Client: The target is an SCP domain-containing protein from Maritimibacter: MGDSVMHFIKTLVGVAAVSALSGCMGGTSFFAPPPLGGERLDPNAPAWALNSYLPDPTINTAIVGNATQDASFSTLFSGVRTSAGEMPLTWNQQLDNAAQSYAGYLVATNQFSHNAGKSDIGARVAATGYQYRKVGENLAQGQQSEQQAMTSWQNSPGHNANLLDPDFEEFALGVSGTGQNVTWVLVLADPL

The starting minibinder is: MRVYISIIIDNDYLDIYLAEEDDEGHATFELLRRVELAGLSDEAIQAIVDRYPGAVVYRLRIEQ

Predicted complex (target, then binder):
């Protein structure tokens, strides 16, 4: 019960502290590394590389299954979009690699977050080689079917905005885990 | 709801995104600017990154 509150408090405090310190000192950029930090610093690396994150390399190894198009979800999602007057999205292999790998990583690490593994959805999709103008991510945990996950997203304004955004053209769904730990990762994108 | 700048750097590009995330499992990233890295010095790249104080910066592939 208390663990969720403590996790939220830590995230809020970290962001506020970094921002305040960065604003107070001339040249503070060399004193204010990113909150999560990057890999071990190399004094010969370019300055901009010293303060950057590298995603956890185990993200890509947490996924086992291949990204075969899921026909049942594709049919369900196409129906959701066309009922709202939007075009169906097309399944994409690189997005599926990102979605399946992250779902597996979240289950393996018992997390529910857009930022697990020193990553965000933008970095995870970019790591597949997919180049995009826009990307979206909808997460769900514990829903026992594609329909339950979809219904939950449709009932949440932010998730529903991602489902129906006319800018997106491609998608993939990653699913991992069982029971209450089952984790759904929907990735949506507008390719460059 | 968190709104922040995410900078993603690979061998060819430095991409700047407006990022929105919430605790309910929704996130959206939109491209603000793409910068080609070819021909830029490390000082020029750092100057670009420095225009976005508080940005979260990711390095994916930087070997030259």
């Amino acid at each position: 019960m208390g663990d969720s509150v403590m996790h939220f408090i830590k995230t809020l405090v970290g962001v506020a502290a970094v921002s305040a310190l960065s604003g107070c000192m001339g040249g503070t950029s060399f004193f204010a590394p990113p909150p999560l930090g990057g890999e071990r610093l190399d004094p010969n690396a370019p300055a901009w590389a010293l303060n950057s994150y590298l995603p956890d390399p185990t993200i890509n190894t947490a996924i086992v299954g291949n990204a075969t198009q899921d026909a049942s979800f594709s049919t369900l999602f196409s129906g959701v979009r066309t009922s709202a007057g939007e075009m169906p999205l097309t399944w994409n292999q690189q997005l599926d690699n990102a979605a399946q790998s992250y779902a597996g990583y979240l289950v393996a690490t018992n997390q529910f977050s857009h930022n697990a593994g020193k990553s965000d959805i933008g970095a995870r999709v970019a790591a597949t080689g997919y180049q995009y103008r826009k990307v979206g991510e909808n997460l769900a945990q514990g829903q026992q079917s594609e329909q339950q996950a979809m219904t939950s997203w449709q009932n949440s304004p932010g998730h529903n905005a991602n489902l129906l955004d006319p800018d997106f053209e491609e998608f993939a769904l990653g699913v991992s885990g069982t029971g209450q730990n089952v984790t759904w990762v929907l990735v949506l994108a507008d390719p460059l | 709801m968190r709104v922040y700048i995410s900078i993603i750097i690979d061998n060819d590009y430095l991409d700047i995104y407006l990022a929105e995330e919430d605790d309910e499992g929704h996130a959206t990233f939109e491209l603000l600017r793409r910068v080609e890295l070819a021909g830029l010095s490390d000082e020029a790249i750092q100057a670009i990154v420095d225009r976005y104080p508080g940005a979260v910066v990711y390095r994916l592939r930087i070997e030259q």

Consultant: All structures and binding effects here are computational predictions, not measurements.

Client: Does the binder hold more tightly with aspartate in place of Glu24, proline in place of Arg34, arginine in place of Gln46 and asparagine in place of Arg59? The originals contact target His159, Gln131, Trp48 and Ala49/Tyr53/Leu54, respectively.

Consultant: No, predicted binding is much weaker. Asn59 keeps only a backbone bond to target Tyr53. Pro34 loses the Gln131 hydrogen bond and, lacking a backbone NH, may disturb the binder's third strand.

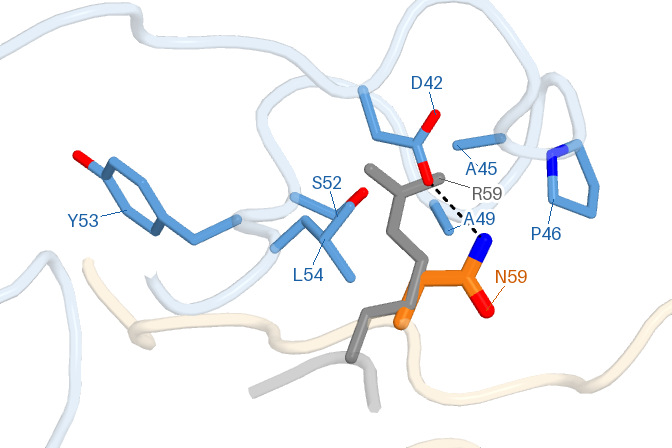
Asparagine in place of Arg59 near target Ala49, Tyr53 and Leu54, with the old side chain gray, the new orange and the target blue. Each close-up shows one of several predicted models, with close polar atoms joined by dashes; only those that persist from model to model count as bonds in the text.

Client: What happens to affinity with aspartate in place of Glu24, asparagine in place of His26, glutamate in place of Asp42 and histidine in place of Tyr58? The originals touch target His159, Gly158/Asn162, Pro46 and Tyr53/Asp120, respectively.

Consultant: Predicted affinity rises, and this variant becomes the parent. The pose shifts, Asn26 hydrogen-bonds to target Asn162 and His58 to Asp120, while Asp24 keeps its backbone bond and Glu42 has no lasting partner. The new polar pairings may explain the gain, though neither is isolated.

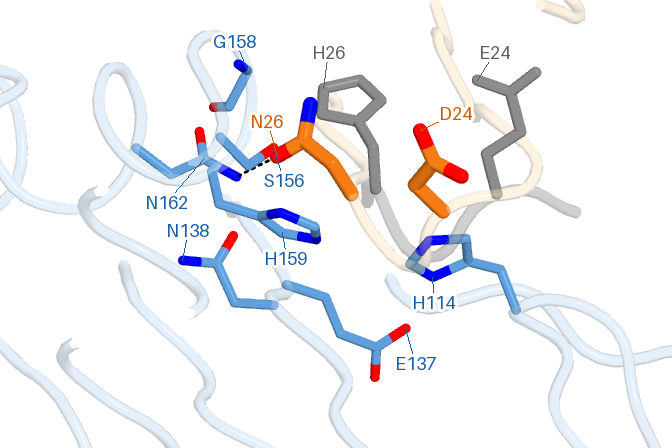
Asparagine in place of His26 and aspartate in place of Glu24, near target Gly158, His159 and Asn162.

Client: Are valine in place of Thr28, glutamate in place of Arg51 and leucine in place of Ile62 worth keeping? Thr28 touches target Lys134 and bonds to Asn162, Arg51 has no steady partner, and Ile62 grazes Ala126.

Consultant: Yes, modelled binding improves, making this the new parent. Val28 gives up the hydrogen bond but stays against target Lys134, Leu62 reaches Ala127, and binder Leu31 gains target Leu192. Valine's preference for strands and the added nonpolar contact may both help.

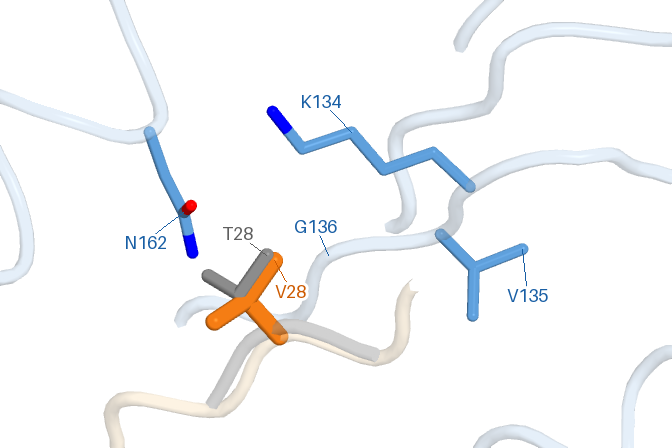
Valine in place of Thr28, near target Lys134 and Asn162.

Client: Do valine in place of Ile8, serine in place of Glu21 and tyrosine in place of Phe29 compromise binding? Ile8 rests on target Gly122 and Ala126, Glu21 bonds to Asn115, and Phe29 covers Asp120, Ile121, Gly122 and Val135.

Consultant: Yes, severely, in the prediction. Ser21 loses the bond to target Asn115, and both Val8 and Tyr29 leave Gly122. Shorter side chains and an added hydroxyl may fit this surface poorly.

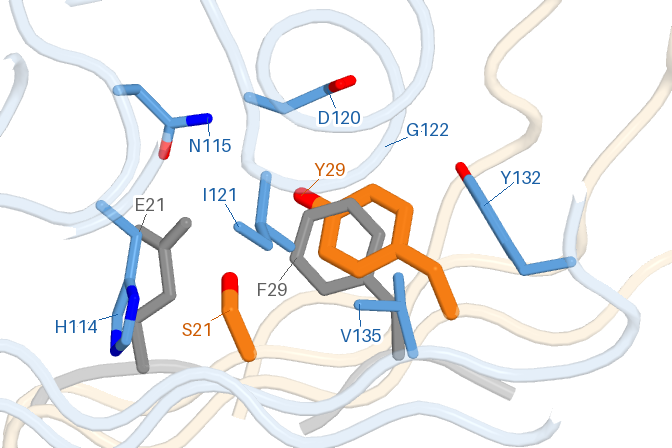
Tyrosine in place of Phe29 and serine in place of Glu21, near target Asn115, Ile121 and Gly122.

Client: Is binding tighter with serine in place of Glu21, tryptophan in place of Gly25, valine in place of Arg59 and valine in place of Arg61? Glu21 bonds to target Asn115, Gly25's backbone to His114, Leu139 and His159, and the arginines only brush the target.

Consultant: No, it is predicted to be far weaker. Trp25 reaches target Phe112 but loses the Leu139 backbone pairing, and Ser21 disengages. The close backbone approach at position 25 may require glycine.

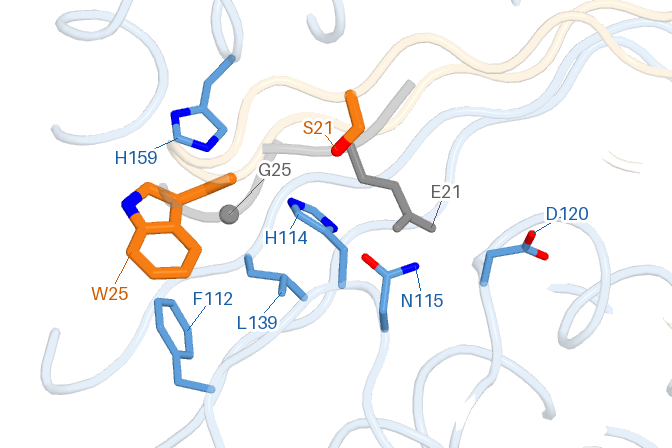
Tryptophan in place of Gly25 and serine in place of Glu21, near target Phe112, Asn115 and Leu139.

Client: How does affinity respond to lysine in place of Tyr17, isoleucine in place of Phe29 and glutamine in place of Glu42? Tyr17 bonds to target Tyr132's backbone, Phe29 spans Asp120 to Gly122 plus Val135, and Glu42 is free.

Consultant: Computed affinity falls. Lys17 still bonds to target Tyr132, though not its backbone, and Gln42 meets Pro43. Ile29 keeps its backbone pairing but covers neither Gly122 nor Val135. Losing two aromatic rings may leave the interface less filled.

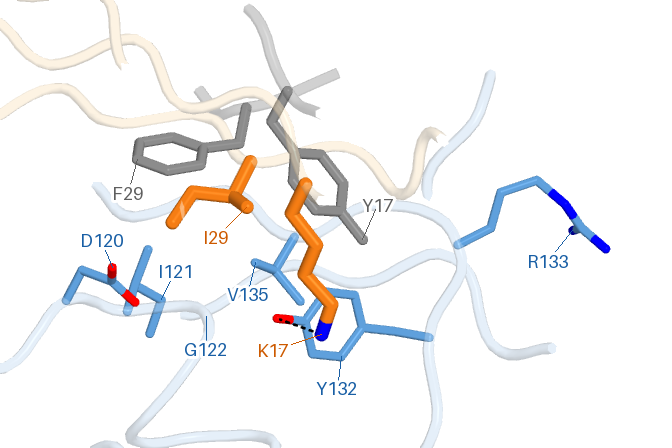
Isoleucine in place of Phe29 and lysine in place of Tyr17, near target Gly122, Tyr132 and Val135.

Client: Would you keep phenylalanine in place of Ile9, valine in place of Ala27, arginine in place of Val28 and aspartate in place of Glu42? Ala27 lies against target His114 and bonds through its backbone to Glu137 and Asn162. Val28 touches Lys134, and the others have no steady contact.

Consultant: No, predicted binding declines sharply. Val27 adds contact with target Ile121 but loses the Asn162 bond, and Arg28 trades Lys134 for Asn162. Binder Arg2 and Tyr4 also lose hydrogen bonds, so extra bulk may displace the sheet.

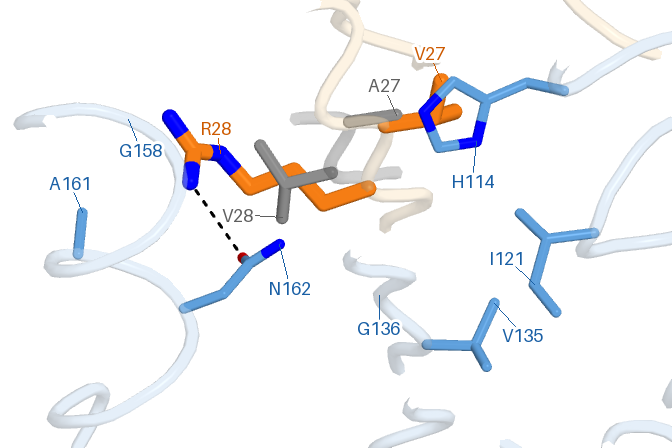
Valine in place of Ala27 and arginine in place of Val28, near target His114, Ile121 and Asn162.

Client: Does binding suffer with leucine in place of Arg2, threonine in place of Glu21, threonine in place of Asn26 and leucine in place of Ala27? The first two bond to target Asn115, the others to Asn162.

Consultant: Yes, greatly, by prediction. No reliable binding arrangement emerges, so new contacts cannot be assigned. Changing both partners of target Asn115 or crowding position 27 could be responsible.

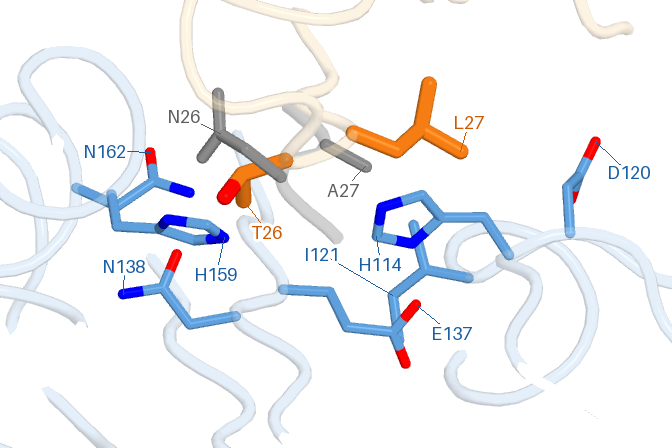
Leucine in place of Ala27 and threonine in place of Asn26, overlaid on the parent's pose near target His114, Ile121 and Asn162.

Client: Do histidine in place of Arg2, tyrosine in place of Ile8, threonine in place of Ala27 and isoleucine in place of Leu60 tighten binding? The originals meet target Asn115, Gly122/Ala126, His114/Glu137 and Ala126/Ala127, respectively.

Consultant: No, modelled binding is much weaker, and the binder's placement is again uncertain. Every enlargement of Ala27 accompanies a large drop, suggesting limited room, although other substitutions always come along.

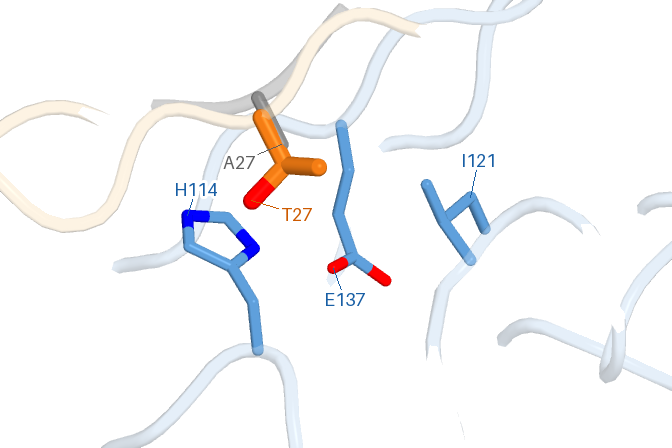
Threonine in place of Ala27, overlaid on the parent's pose near target His114, Ile121 and Glu137.

Client: What do serine in place of Asp22, glutamine in place of Asn26, isoleucine in place of Phe29 and lysine in place of Gln46 do to affinity? Asp22 skims target His114, Asn26 bonds to Asn162, Phe29 covers Gly122 and Val135, and Gln46 touches Phe31.

Consultant: Predicted affinity holds steady, and the parent stays. Gln26 touches target Asn162 without the hydrogen bond, Ile29 again covers less, and Lys46 meets Trp48. Isoleucine thus seems tolerable at 29, perhaps because backbone pairing survives or new contacts compensate.

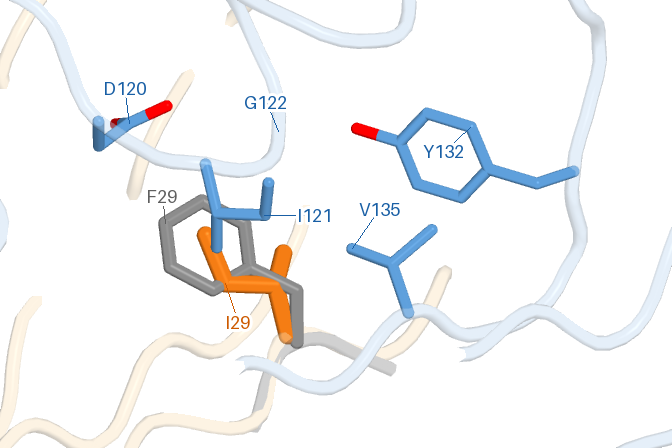
Isoleucine in place of Phe29, near target Ile121, Gly122 and Val135.

Client: Are glutamine in place of Asn26, arginine in place of Val28 and tyrosine in place of His58 worth adopting? The originals engage target Asn162, Lys134 and Asp120, respectively.

Consultant: No, computed binding declines. Gln26 leaves target Asn162, and Tyr58 bonds to Asp120's backbone instead. Arg28 bonds to Asn162 and forms a salt bridge with Asp165, but sits near positively charged Lys134, which may offset those gains.

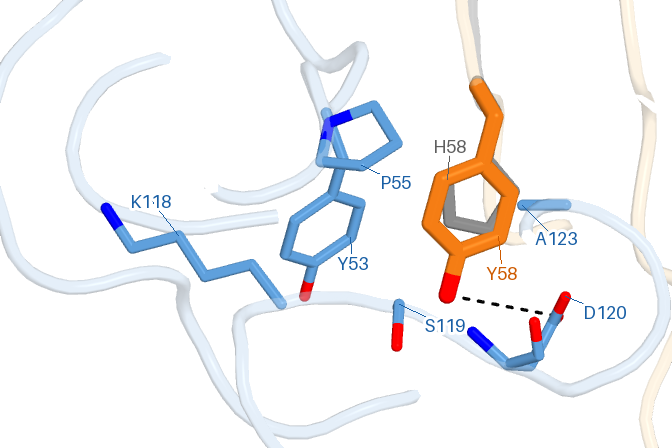
Tyrosine in place of His58 near target Tyr53 and Asp120, with the parent overlaid on the new pose.

Client: Is binding compromised by leucine in place of Asn26, tyrosine in place of Arg34 and alanine in place of Leu60? Asn26 bonds to target Asn162, Arg34 to Gln131, and Leu60 rests against Ala126 and Ala127.

Consultant: Yes, the predicted loss is large. Leu26 stays in contact without its side-chain bond, while Tyr34 and Ala60 both disengage. Alanine is probably too short to reach that target helix.

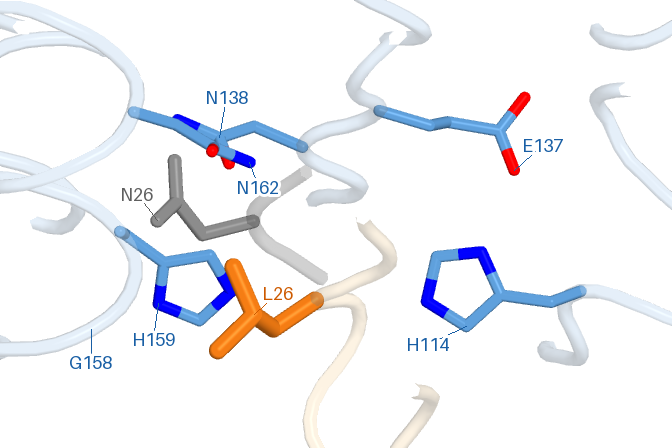
Leucine in place of Asn26, near target Gly158, His159 and Asn162.

Client: Does a variant with lysine in place of Asn26, phenylalanine in place of Glu42 and glycine in place of Glu63 bind more tightly? Asn26 bonds to target Asn162, and neither glutamate has a stable contact.

Consultant: No, predicted binding is essentially unchanged, so the parent stays. Lys26 keeps the backbone bond to target His114, and Phe42 meets Leu41 and Pro43. The side-chain bond at 26 therefore looks dispensable.

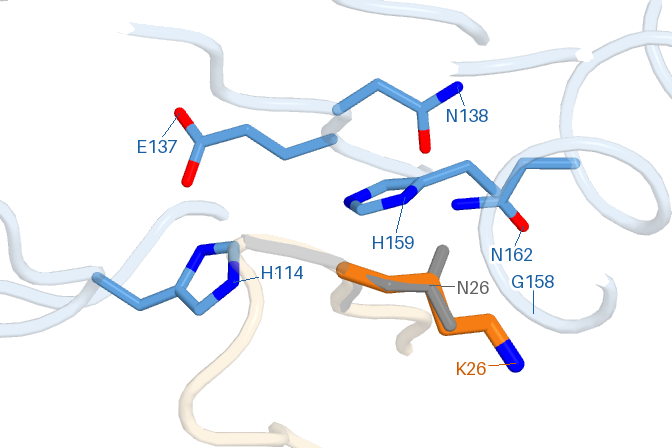
Lysine in place of Asn26 near target His114, His159 and Asn162, with the parent overlaid on the new pose.

Client: Where does affinity go with arginine in place of Tyr17, asparagine in place of Asp24, phenylalanine in place of Arg59 and isoleucine in place of Leu62? The originals contact target Tyr132, His159, Pro33 (faintly) and Ala127, respectively.

Consultant: Far down, in the prediction. Arg17 loses the bond to target Tyr132's backbone, Ile62 leaves Ala127, Asn24 keeps its bond, and Phe59 finds target Ile9 and Val13. These modest changes don't clearly explain so large a drop.

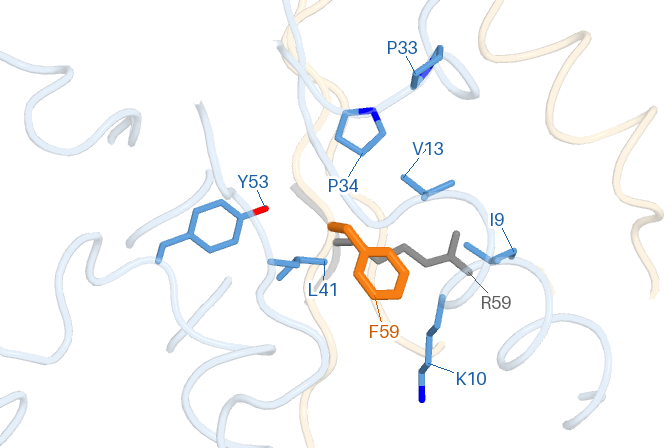
Phenylalanine in place of Arg59, near target Ile9, Val13 and Pro33.

Client: Should we keep lysine in place of Ile8, threonine in place of Tyr13, isoleucine in place of Tyr17 and aspartate in place of His58? Ile8 touches target Gly122 and Ala126, Tyr13 grazes Gln131, Tyr17 bonds to Tyr132, and His58 to Asp120.

Consultant: No, modelled binding worsens. Lys8 forms a salt bridge with target Asp120, but Asp58 brings a like charge beside it, and binder Tyr4 and Ser6 lose their bonds there. Ile17 hardly reaches Tyr132. Repulsion may disrupt the network around Asp120.

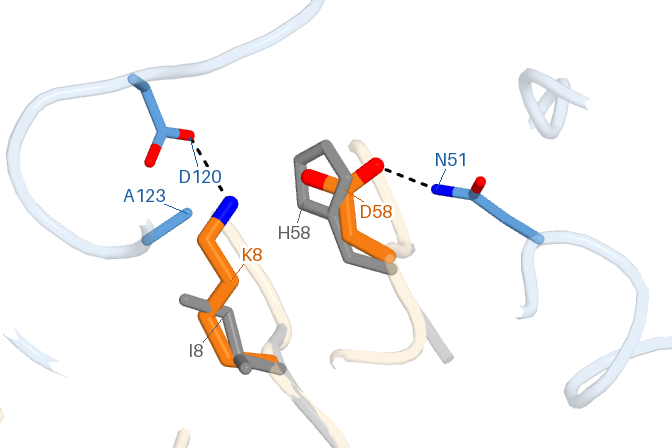
Aspartate in place of His58 and lysine in place of Ile8 near target Asp120 and Ala123, with the parent overlaid on the new pose.

Client: Do valine in place of Ser6, glutamine in place of Tyr13, methionine in place of Arg34 and arginine in place of His58 hurt binding? Ser6 and His58 bond to target Asp120, Arg34 bonds to Gln131, and Tyr13 brushes it.

Consultant: Yes, heavily, as predicted here. Arg58 gains a salt bridge with target Asp120, yet Val6 and binder Tyr4 no longer bond there, and Met34 trades Gln131 for Leu192. One charge pair apparently cannot make up for several lost hydrogen bonds.

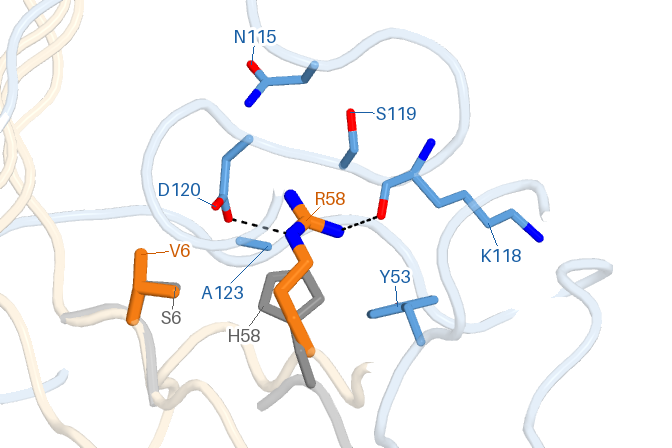
Arginine in place of His58 and valine in place of Ser6 near target Lys118 and Asp120, with the parent overlaid on the new pose.

Client: Which design is best overall?

Consultant: The third variant, carrying Asp24, Asn26, Val28, Glu42, Glu51, His58 and Leu62. It has a confidently modelled interface and is predicted to bind far better than the start: MRVYISIIIDNDYLDIYLAEEDDDGNAVFELLRRVELAGLSEEAIQAIVDEYPGAVVHRLRLEQ

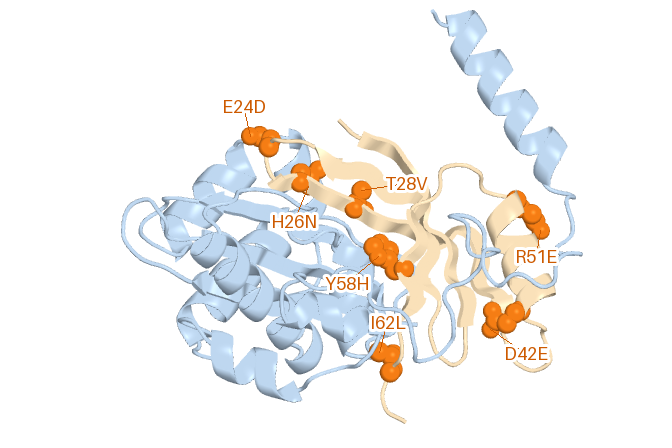
The final complex, with the target pale blue, the binder pale orange and substituted side chains as orange spheres.

Client: What does this target want from a binder?

Consultant: The predictions favor a strand whose backbone pairs with target Leu139, Glu137, Val135 and Arg133 through binder positions 25, 27, 29 and 31. That strand does best with small Gly25 and Ala27, valine at 28 and a hydrophobe at 29, while 26 accepts several polar side chains.

They also favor hydrogen-bond donors Tyr4, Ser6 and His58 around target Asp120, with binder Arg2 and Glu21 at target Asn115, Tyr17 at Tyr132, and Arg34 at Gln131. Nonpolar binder Ile8, Leu60 and Leu62 cover the target helix from Gly122 to Ala127.

Since substitutions always come in groups, the cautions are inferences: avoid bulk at 25 and 27, arginine at 28, negative charge at 58, and trading hydrogen bonds for a lone salt bridge. Every replacement of binder Arg59 also accompanies a large predicted loss, though its contacts do not show why.